# Mutations at the interface between a nanobody and a bacterial monooxygenase family protein

The starting design is a nanobody (VHH) modelled against helices and strands of an antibiotic biosynthesis monooxygenase family protein from Alphaproteobacteria. Nothing here has been assayed: all structures and effects on binding are a model's predictions. Residues are numbered sequentially along each chain, without an antibody numbering scheme.

Target sequence: MQHALVDNLVMLAELTVKPDKIEEFLAYTVENLNLSRSYPGNIKFDILINETQPDKVIFYEVWESPKAQQEYMAWRIRAGDLTKLLSLLSGEPKFTPLRSIAT

Starting nanobody: EVQLLESGGGLVQPGGSLRLSCAASGFTVSEYALSWVRQAPGKGPEWVSGISPEEDTTYYADSVQGRFTISRDNSKNTLYLQMNSLRAEDTAVYYCARLDWYYEDDDDYVFNLFSRGQGTLVTVSS

Co-folded model of the target and the binder:
């Protein structure tokens, strides 16, 4: 079973936030959410919280292409936003590219 | 061709100071987000400090805030970390890191987050 005609990139970013920085992290990422969603090639950008581990935050992203996501990340890095996010985390974020099998 | 070469580590007593340097080649330090990352023996890497491209906005981990200062000298293409009031828990190999994010077109969907040098050892011992 294959829908290879849709080449969207799904990106799952898993972030562990310092316990005393959770409110700041969420405010910062929600404040910037419109910028992420309006960036060329973004289809979806959701911020999710693990219900039983509130320091575990997930970004669920859908992009038209891997290149669109790469250009977005380069833009956020150049703006200093990723460096700011890293300062709020307990460890390195985990990024997992995914392909949708069914939607 | 991108190289990051750390220096300035050594043995220091608690409360002492060191300045780490990172000589960069193959890229212009002002155009990239740069960080210091450290790894203590038997532990995973810890992000310590970062500096944004062009505007020199600086960020620090809570564990070093007020004690460490990141800076860069664009004329020398060099990043620095001034470390004051050193503690035993600051003992680690310190790496200069360039924050990279790129997609390789080779079917693997491989993304890279940091490019790092060899590191320089800082030992804080009473």
């Amino acid at each position: 079973m294959q829908h290879a005609l849709v080449d969207n990139l799904v990106m799952l970013a898993e972030l562990t936030v310092k316990p005393d920085k959770i409110e700041e992290f969420l405010a910062y990422t929600v404040e910037n959410l419109n910028l992420s969603r309006s960036y060329p090639g973004n289809i979806k950008f959701d911020i999710l919280i693990n219900e039983t581990q509130p320091d575990k935050v997930i970004f669920y992203e859908v992009w038209e292409s891997p290149k669109a996501q790469q250009e977005y990340m380069a833009w956020r890095i150049r703006a200093g936003d990723l460096t700011k996010l890293l300062s709020l985390l307990s460890g390195e974020p985990k990024f997992t590219p995914l392909r949708s099998i069914a939607t | 061709e991108v190289q990051l070469l750390e220096s300035g580590g050594g043995l220091v007593q608690p409360g002492g100071s060191l300045r780490l340097s990172c000589a960069a080649s193959g890229f212009t330090v002002s155009e990239y987000a740069l960080s210091w990352v450290r790894q203590a023996p038997g532990k995973g890497p810890e992000w310590v400090s970062g500096i944004s491209p062009e505007e020199d906005t600086t960020y620090y981990a809570d564990s070093v805030q007020g004690r460490f200062t990141i800076s860069r000298d664009n004329s020398k293409n060099t990043l620095y970390l001034q470390m004051n009031s050193l503690r035993a828990e600051d003992t680690a190999v310190y790496y200069c890191a360039r924050l990279d994010w790129y997609y390789e077109d080779d079917d693997d969907y491989v993304f890279n987050l940091f490019s790092r040098g060899q590191g320089t050892l800082v030992t804080v011992s009473s």

CDR3 supplies most of the interface. Its W101 lies against target Q69, Q70, M73 and F95 and hydrogen-bonds to Q69, while its L99, Y103, Y109, F111, L113 and F114 cover largely nonpolar surface nearby. In CDR2, P53 and E54 meet target R78, and Y59 rests on target T83 and K84. The framework adds W47 against target L86 and S87, a salt bridge from R116 to target E92, and another from D62 to target K21, beside the target's like-charged D20.

## G50S + P53S + W101L + Y109E

This mutant is strongly disfavored by the calculation, which cannot place it reliably on the target. The mutations remove the rings that met target R78, M73, F95 and P97, and add a side chain near target T83. Lost nonpolar packing is a plausible cause, but no individual mutation can be blamed.

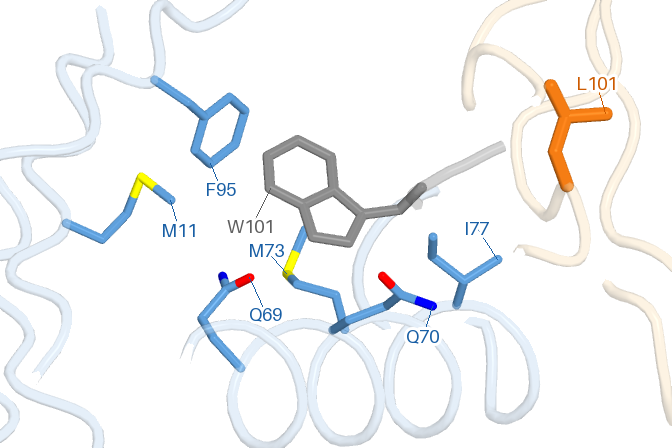
W101L, with the mutant laid onto the earlier pose, shows the old side chain in gray, the new in orange and target residues, including Q69, M73 and F95, in blue. The close-ups each come from a single predicted structure, whose polar contacts are dashed; the discussion ignores those that don't recur across predictions.

## P53V

Computed binding is essentially unchanged. Valine leans on target R78 as proline does, so either small nonpolar residue appears to serve. Binder Y103 loses its backbone hydrogen bond to target Q70, and the starting design remains the current lead.

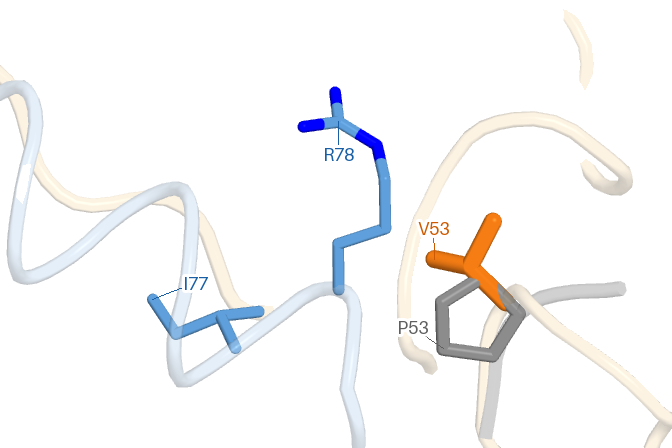
P53V is shown beside target I77 and R78.

## P53V + E54D + D107M + Y109L

Computed binding goes up, and this mutant becomes the current lead. Where binder D107 had no stable partner, methionine lies across target L9, P97, L98 and R99, plausibly burying nonpolar surface. Binder L109 keeps the contact with target P97. In CDR2, V53 and D54 both form main-chain hydrogen bonds with target R78, and the shorter acid retains the salt bridge.

The nanobody also shifts. Its Y103 gains target L9 and P97 and a hydrogen bond to Q69, while its F111 leaves target M11 and P97. Since P53V alone is neutral, the gain probably needs the other mutations, whose shares are unresolved.

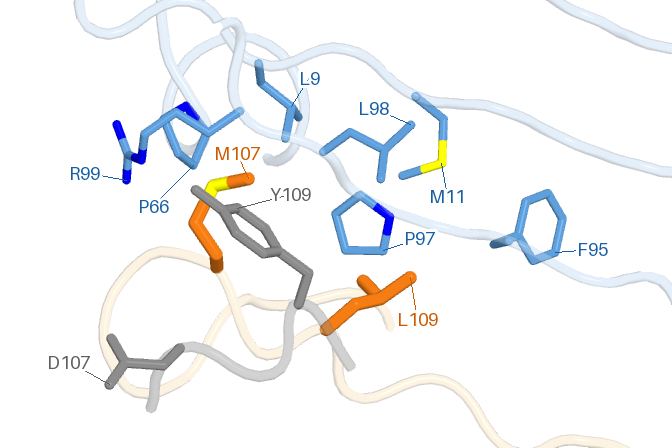
D107M and Y109L are shown near target L9, P97, L98 and R99, with the old binder laid onto the new pose.

## F114K

The mutation is predicted to be damaging. In the current lead, F114 lies against target E92. Lysine might be expected to pair with that acid, yet it finds no lasting contact, and binder Y103 loses target P97. A flexible charge seems a poor replacement for the ring's packing.

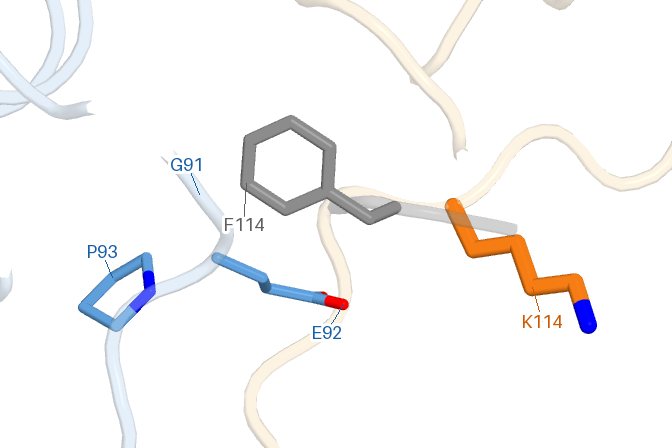
F114K is shown with target G91, E92 and P93.

## T58K

Lysine is predicted to be tolerated, with no gain, and is not kept. Neither side chain at this CDR2 position engages the target consistently, so the added charge apparently has nothing to act on.

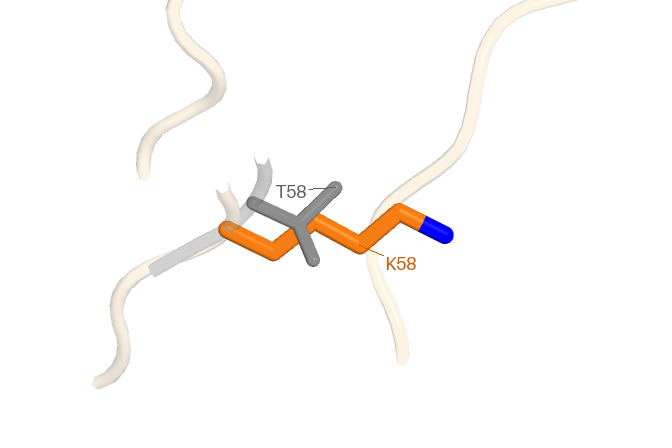
T58K is shown with no target residue close enough to draw.

## L109I

The calculation disfavors this mutant. Both isomers touch target P97, but the surrounding loop adjusts: binder Y103, M107 and F111 lose target P97, L98 and P93, respectively, although W101 and L113 of the binder gain contacts. Branching next to the backbone may disturb how these neighbors fit.

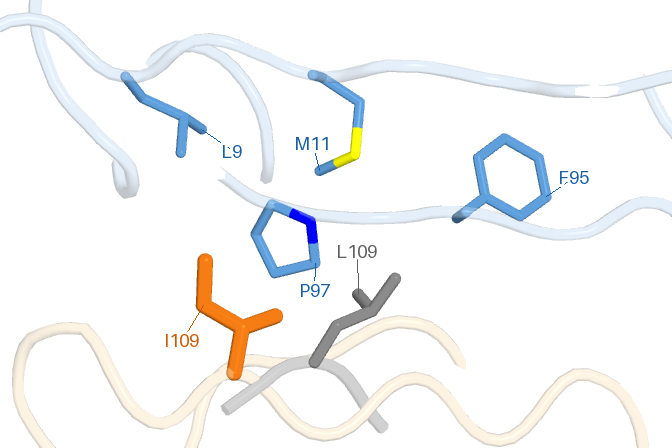
L109I is shown against target L9, M11, F95 and P97.

## W101F

Phenylalanine is predicted to be advantageous and is carried into the current lead. It keeps target Q69, M73 and F95, while giving up tryptophan's hydrogen bond to Q69 and, in this model, its reach to target M11 and I77. Binder L109 now reaches target F95, and binder L113 meets target E92. The smaller ring may let the loop settle better, outweighing the lost bond.

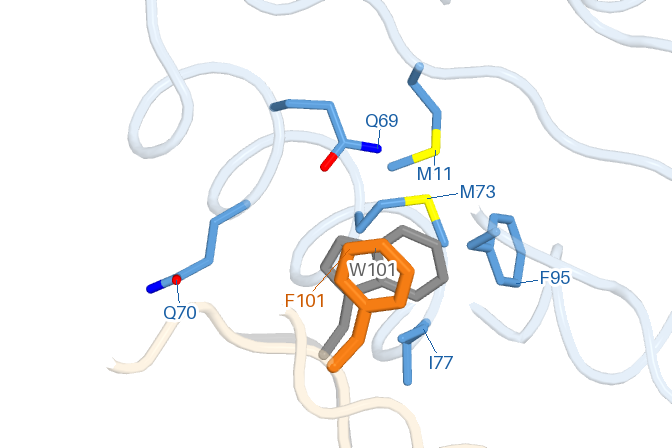
W101F is shown among target M11, Q69, M73, I77 and F95.

## F101W + D105S + M107D + F111P

Computed binding goes down. Tryptophan recovers its bond to target Q69, but aspartate at binder position 107 abandons the target patch of L9, P97, L98 and R99. Binder P111 trades target E92 and P93 for P97, position 105 stays unengaged, and binder D106 loses a salt bridge to target R99. Reversing the favorable W101F and uncovering the methionine patch could both contribute.

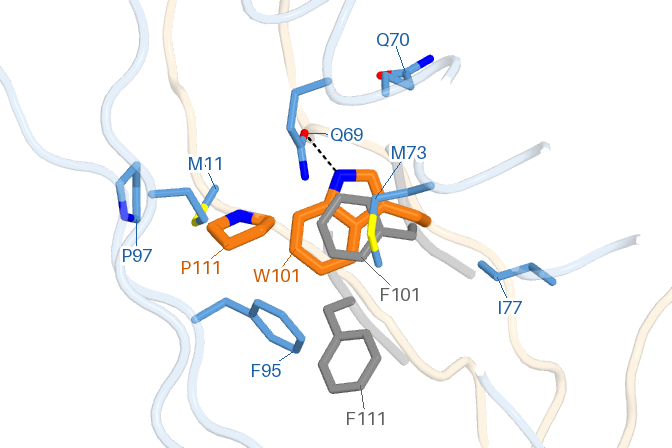
F101W and F111P are shown with target Q69, M73, F95 and P97.

## T58K

On the lead that now carries F101, this mutation again leaves computed binding about level and is not retained. Lysine still finds no partner. Binder Y59 loses its hydrogen bond to the backbone of target G80, and binder L113 leaves target E92, at no evident cost.

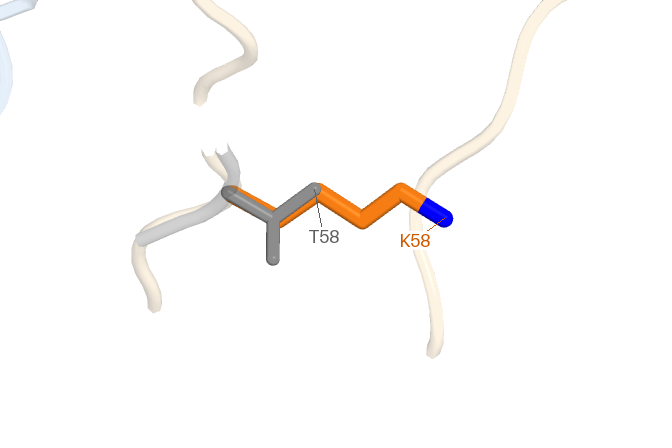
T58K appears without target residues, none being near enough to draw.

## S52A + T57P + Y102T + D105S

The calculation favors this combination, which becomes the current lead. Binder T102 hydrogen-bonds to target Q70, where tyrosine only rested against it. In CDR2, A52 and P57 graze the target around A79 and G80, while S105 in CDR3 has no stable contact. The new bond may help, as may stiffening of CDR2 by proline, but these effects cannot be separated.

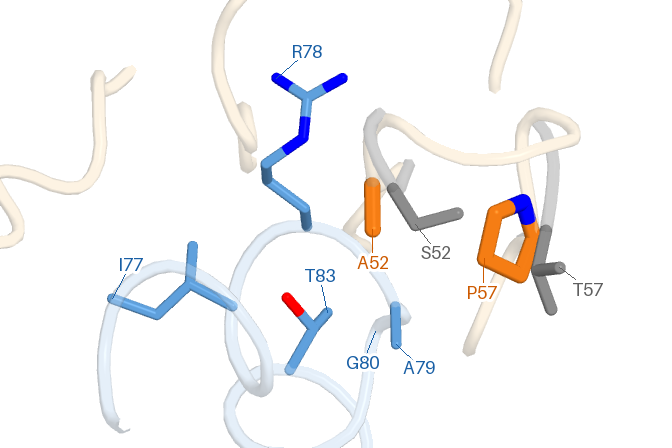
S52A and T57P are shown beside target R78, A79, G80 and T83.

## D54A

Computed binding falls sharply. Alanine keeps the main-chain hydrogen bond with target R78 but loses the salt bridge and side-chain packing. Binder V53 and Y59 also lose their hydrogen bonds to target R78 and G80. The aspartate therefore seems both to complement the arginine's charge and to hold CDR2 in register.

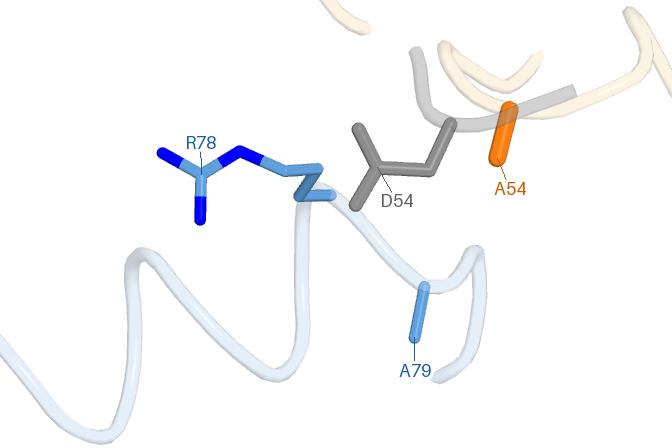
D54A is shown next to target R78 and A79.

## I51L

This mutation is predicted to be severely damaging. Either residue only brushes target T83, and the loss of the bond between binder T102 and target Q70 hardly explains so large an effect. Isoleucine may support the shape of CDR2 from within the nanobody.

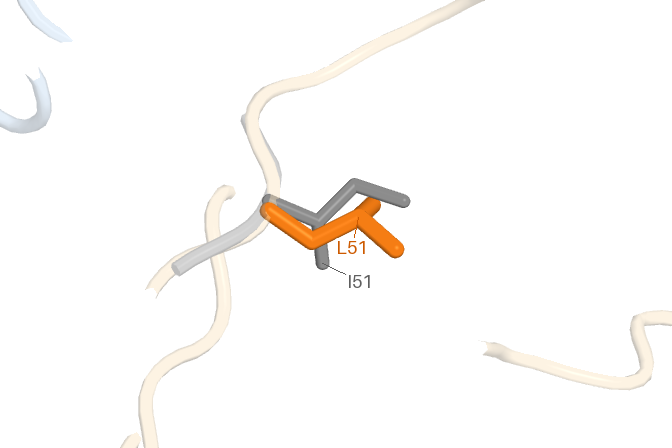
I51L is shown with no target residue within drawing distance.

## L109H

Histidine is disfavored by the calculation. Leucine spans target F95 and P97, whereas the more polar ring keeps only P97. Binder T102 and Y103 also lose their hydrogen bonds to target Q70, and new packing by binder L113 and F114 apparently fails to compensate.

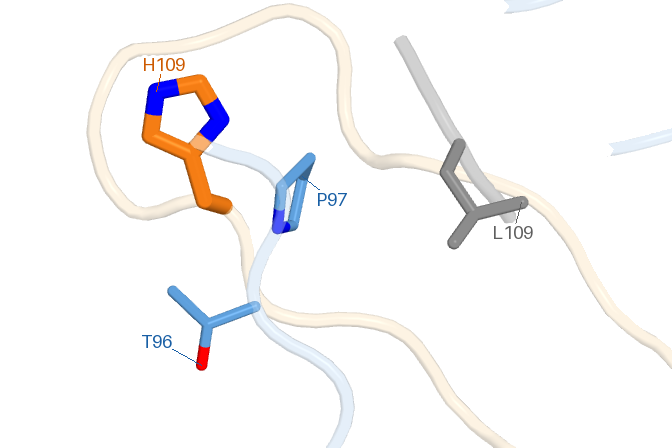
L109H is shown by target T96 and P97, with the old binder laid onto the new pose.

## V53Y + Y59F + T102F + D106T

Computed binding drops steeply. Binder F59 retains its packing but lacks the hydroxyl that bonded to target G80. Likewise, binder F102 loses the hydrogen bond to target Q70, and binder T106 cannot form the salt bridge to target R99. Binder Y53 still holds target R78, but its neighbor D54 loses the salt bridge there. The accumulated loss of polar pairings is a likely cause.

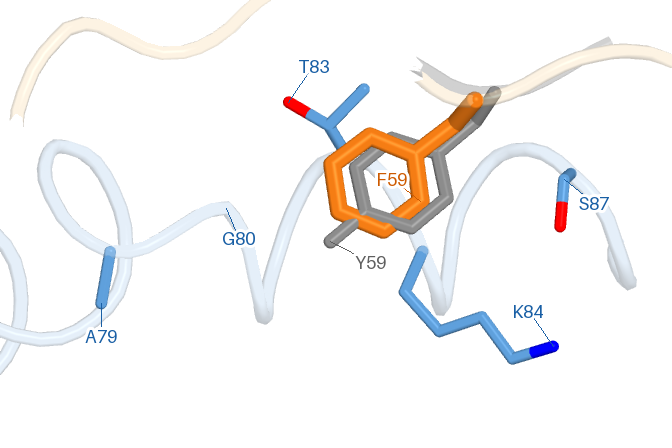
Y59F is shown against target G80, T83 and K84.

## D54A + F101L + Y103M + F111V

The calculation heavily disfavors this mutant. Binder A54 scarcely reaches target R78. In CDR3, L101 loses target Q69 and I77, M103 keeps only target P66, and V111 exchanges target P93 for P97. D54A is already very costly alone, so the added price of removing the aromatic rings cannot be read from this result.

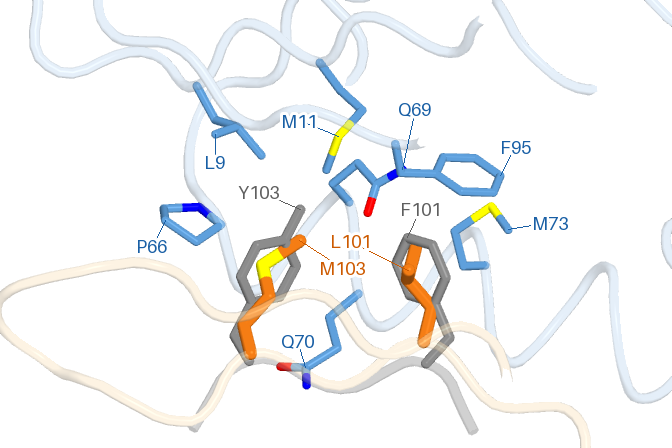
Y103M and F101L are shown with target P66, Q69, Q70, M73 and F95.

## F101W

Restoring tryptophan lowers computed binding. It keeps phenylalanine's partners and adds target M11 and the hydrogen bond to Q69, but binder T102 and D106 lose their polar links to target Q70 and R99. The larger ring appears to gain its own contacts at the expense of the loop, in agreement with the earlier W101F result.

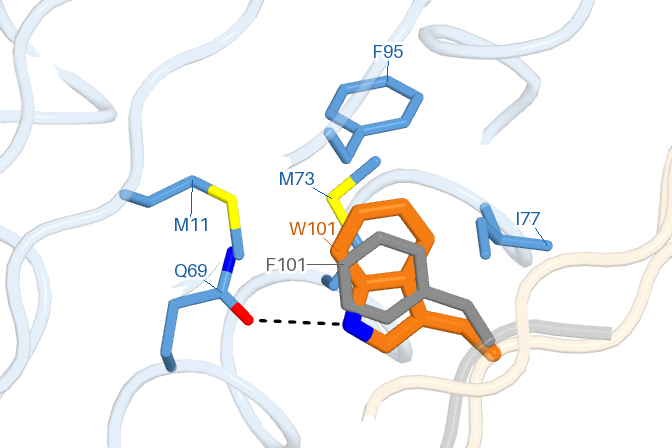
F101W is shown among target M11, Q69, M73, I77 and F95.

## L99N

Asparagine is predicted to be highly damaging. Binder L99 sits against target I77 and L82, while the similarly sized amide makes only glancing contact with I77. Hydrogen bonds from binder Y59 and T102 also disappear. This aliphatic patch probably offers a polar group nothing in return for shedding water.

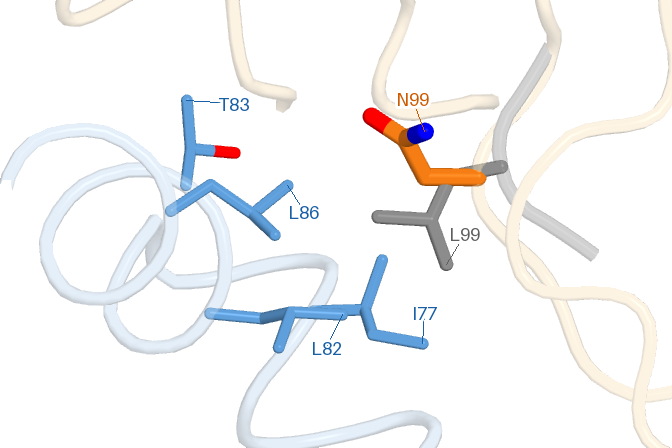
L99N is shown facing target I77, L82, T83 and L86.

## L109D

Computed binding declines. Aspartate lets go of target F95 and P97, and binder F101 loses target I77, along with the hydrogen bonds made by binder Y59 and T102. Together with histidine, this suggests a need for nonpolar character here, while isoleucine indicates that shape also matters.

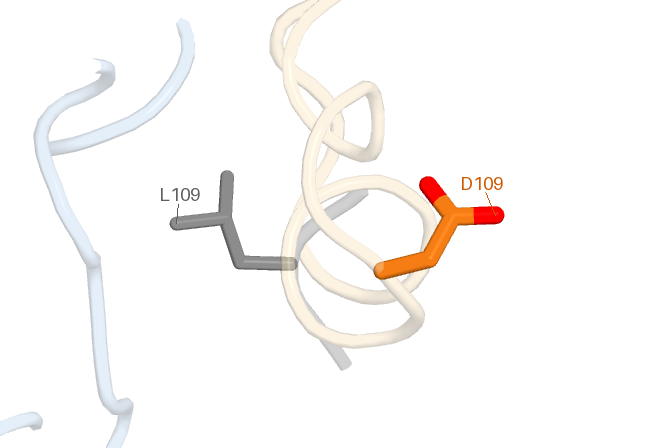
L109D is shown with the old binder laid onto the new pose and no target residue close enough to draw.

## F101L

Leucine is strongly disfavored by the calculation. It keeps target M73 and I77 but loses Q69 and F95, and binder T102 and Y103 no longer hydrogen-bond to target Q70. Hydrophobicity alone seems insufficient: a flat ring spans this site, with phenylalanine fitting better than tryptophan.

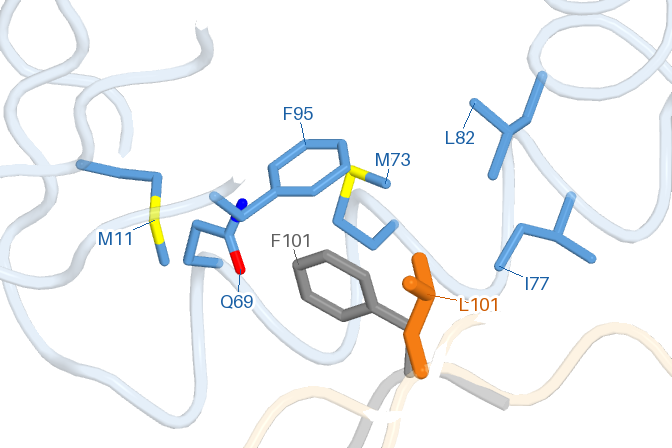
F101L is shown among target Q69, M73, I77 and F95.

## The final design and what the target favors

The best design overall carries S52A + P53V + E54D + T57P + W101F + Y102T + D105S + D107M + Y109L. The calculation favors it by a wide margin over the start and models its interface with confidence.

Final nanobody: EVQLLESGGGLVQPGGSLRLSCAASGFTVSEYALSWVRQAPGKGPEWVSGIAVDEDPTYYADSVQGRFTISRDNSKNTLYLQMNSLRAEDTAVYYCARLDFTYESDMDLVFNLFSRGQGTLVTVSS

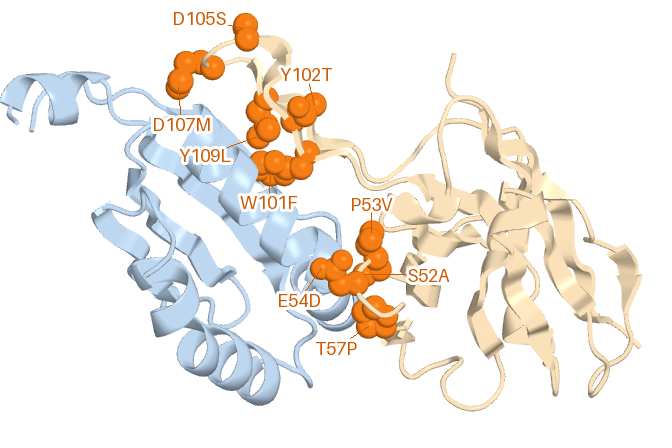
The final complex is shown with the target in pale blue, the binder in pale orange and side chains that differ from the start as orange spheres.

The predictions favor a CDR3 with closely fitted nonpolar side chains. Single mutations support leucine at binder position 99 against target I77 and L82, phenylalanine at 101 against target M73 and F95, and leucine at 109 over target F95 and P97. They also favor phenylalanine over lysine at 114. Methionine at 107 and the aromatic residues at 103 and 111 extend this surface, although they are varied only in combinations.

Around that core, the predictions favor specific polar pairings, most clearly aspartate at binder position 54 against target R78. The links from binder Y59, T102 and D106 to target G80, Q70 and R99 have less direct support. Isoleucine is preferred to leucine at 51 despite its slight contact, whereas position 58 accepts threonine or lysine.

The changes to avoid, according to the predictions, are removing the acid at 54, placing polar residues at 99 or 109, and replacing the phenyl ring at 101 with a bulkier or an aliphatic side chain. Even an exchange of leucine and isoleucine can lower computed binding, so each side chain is best judged together with the contacts of its whole loop.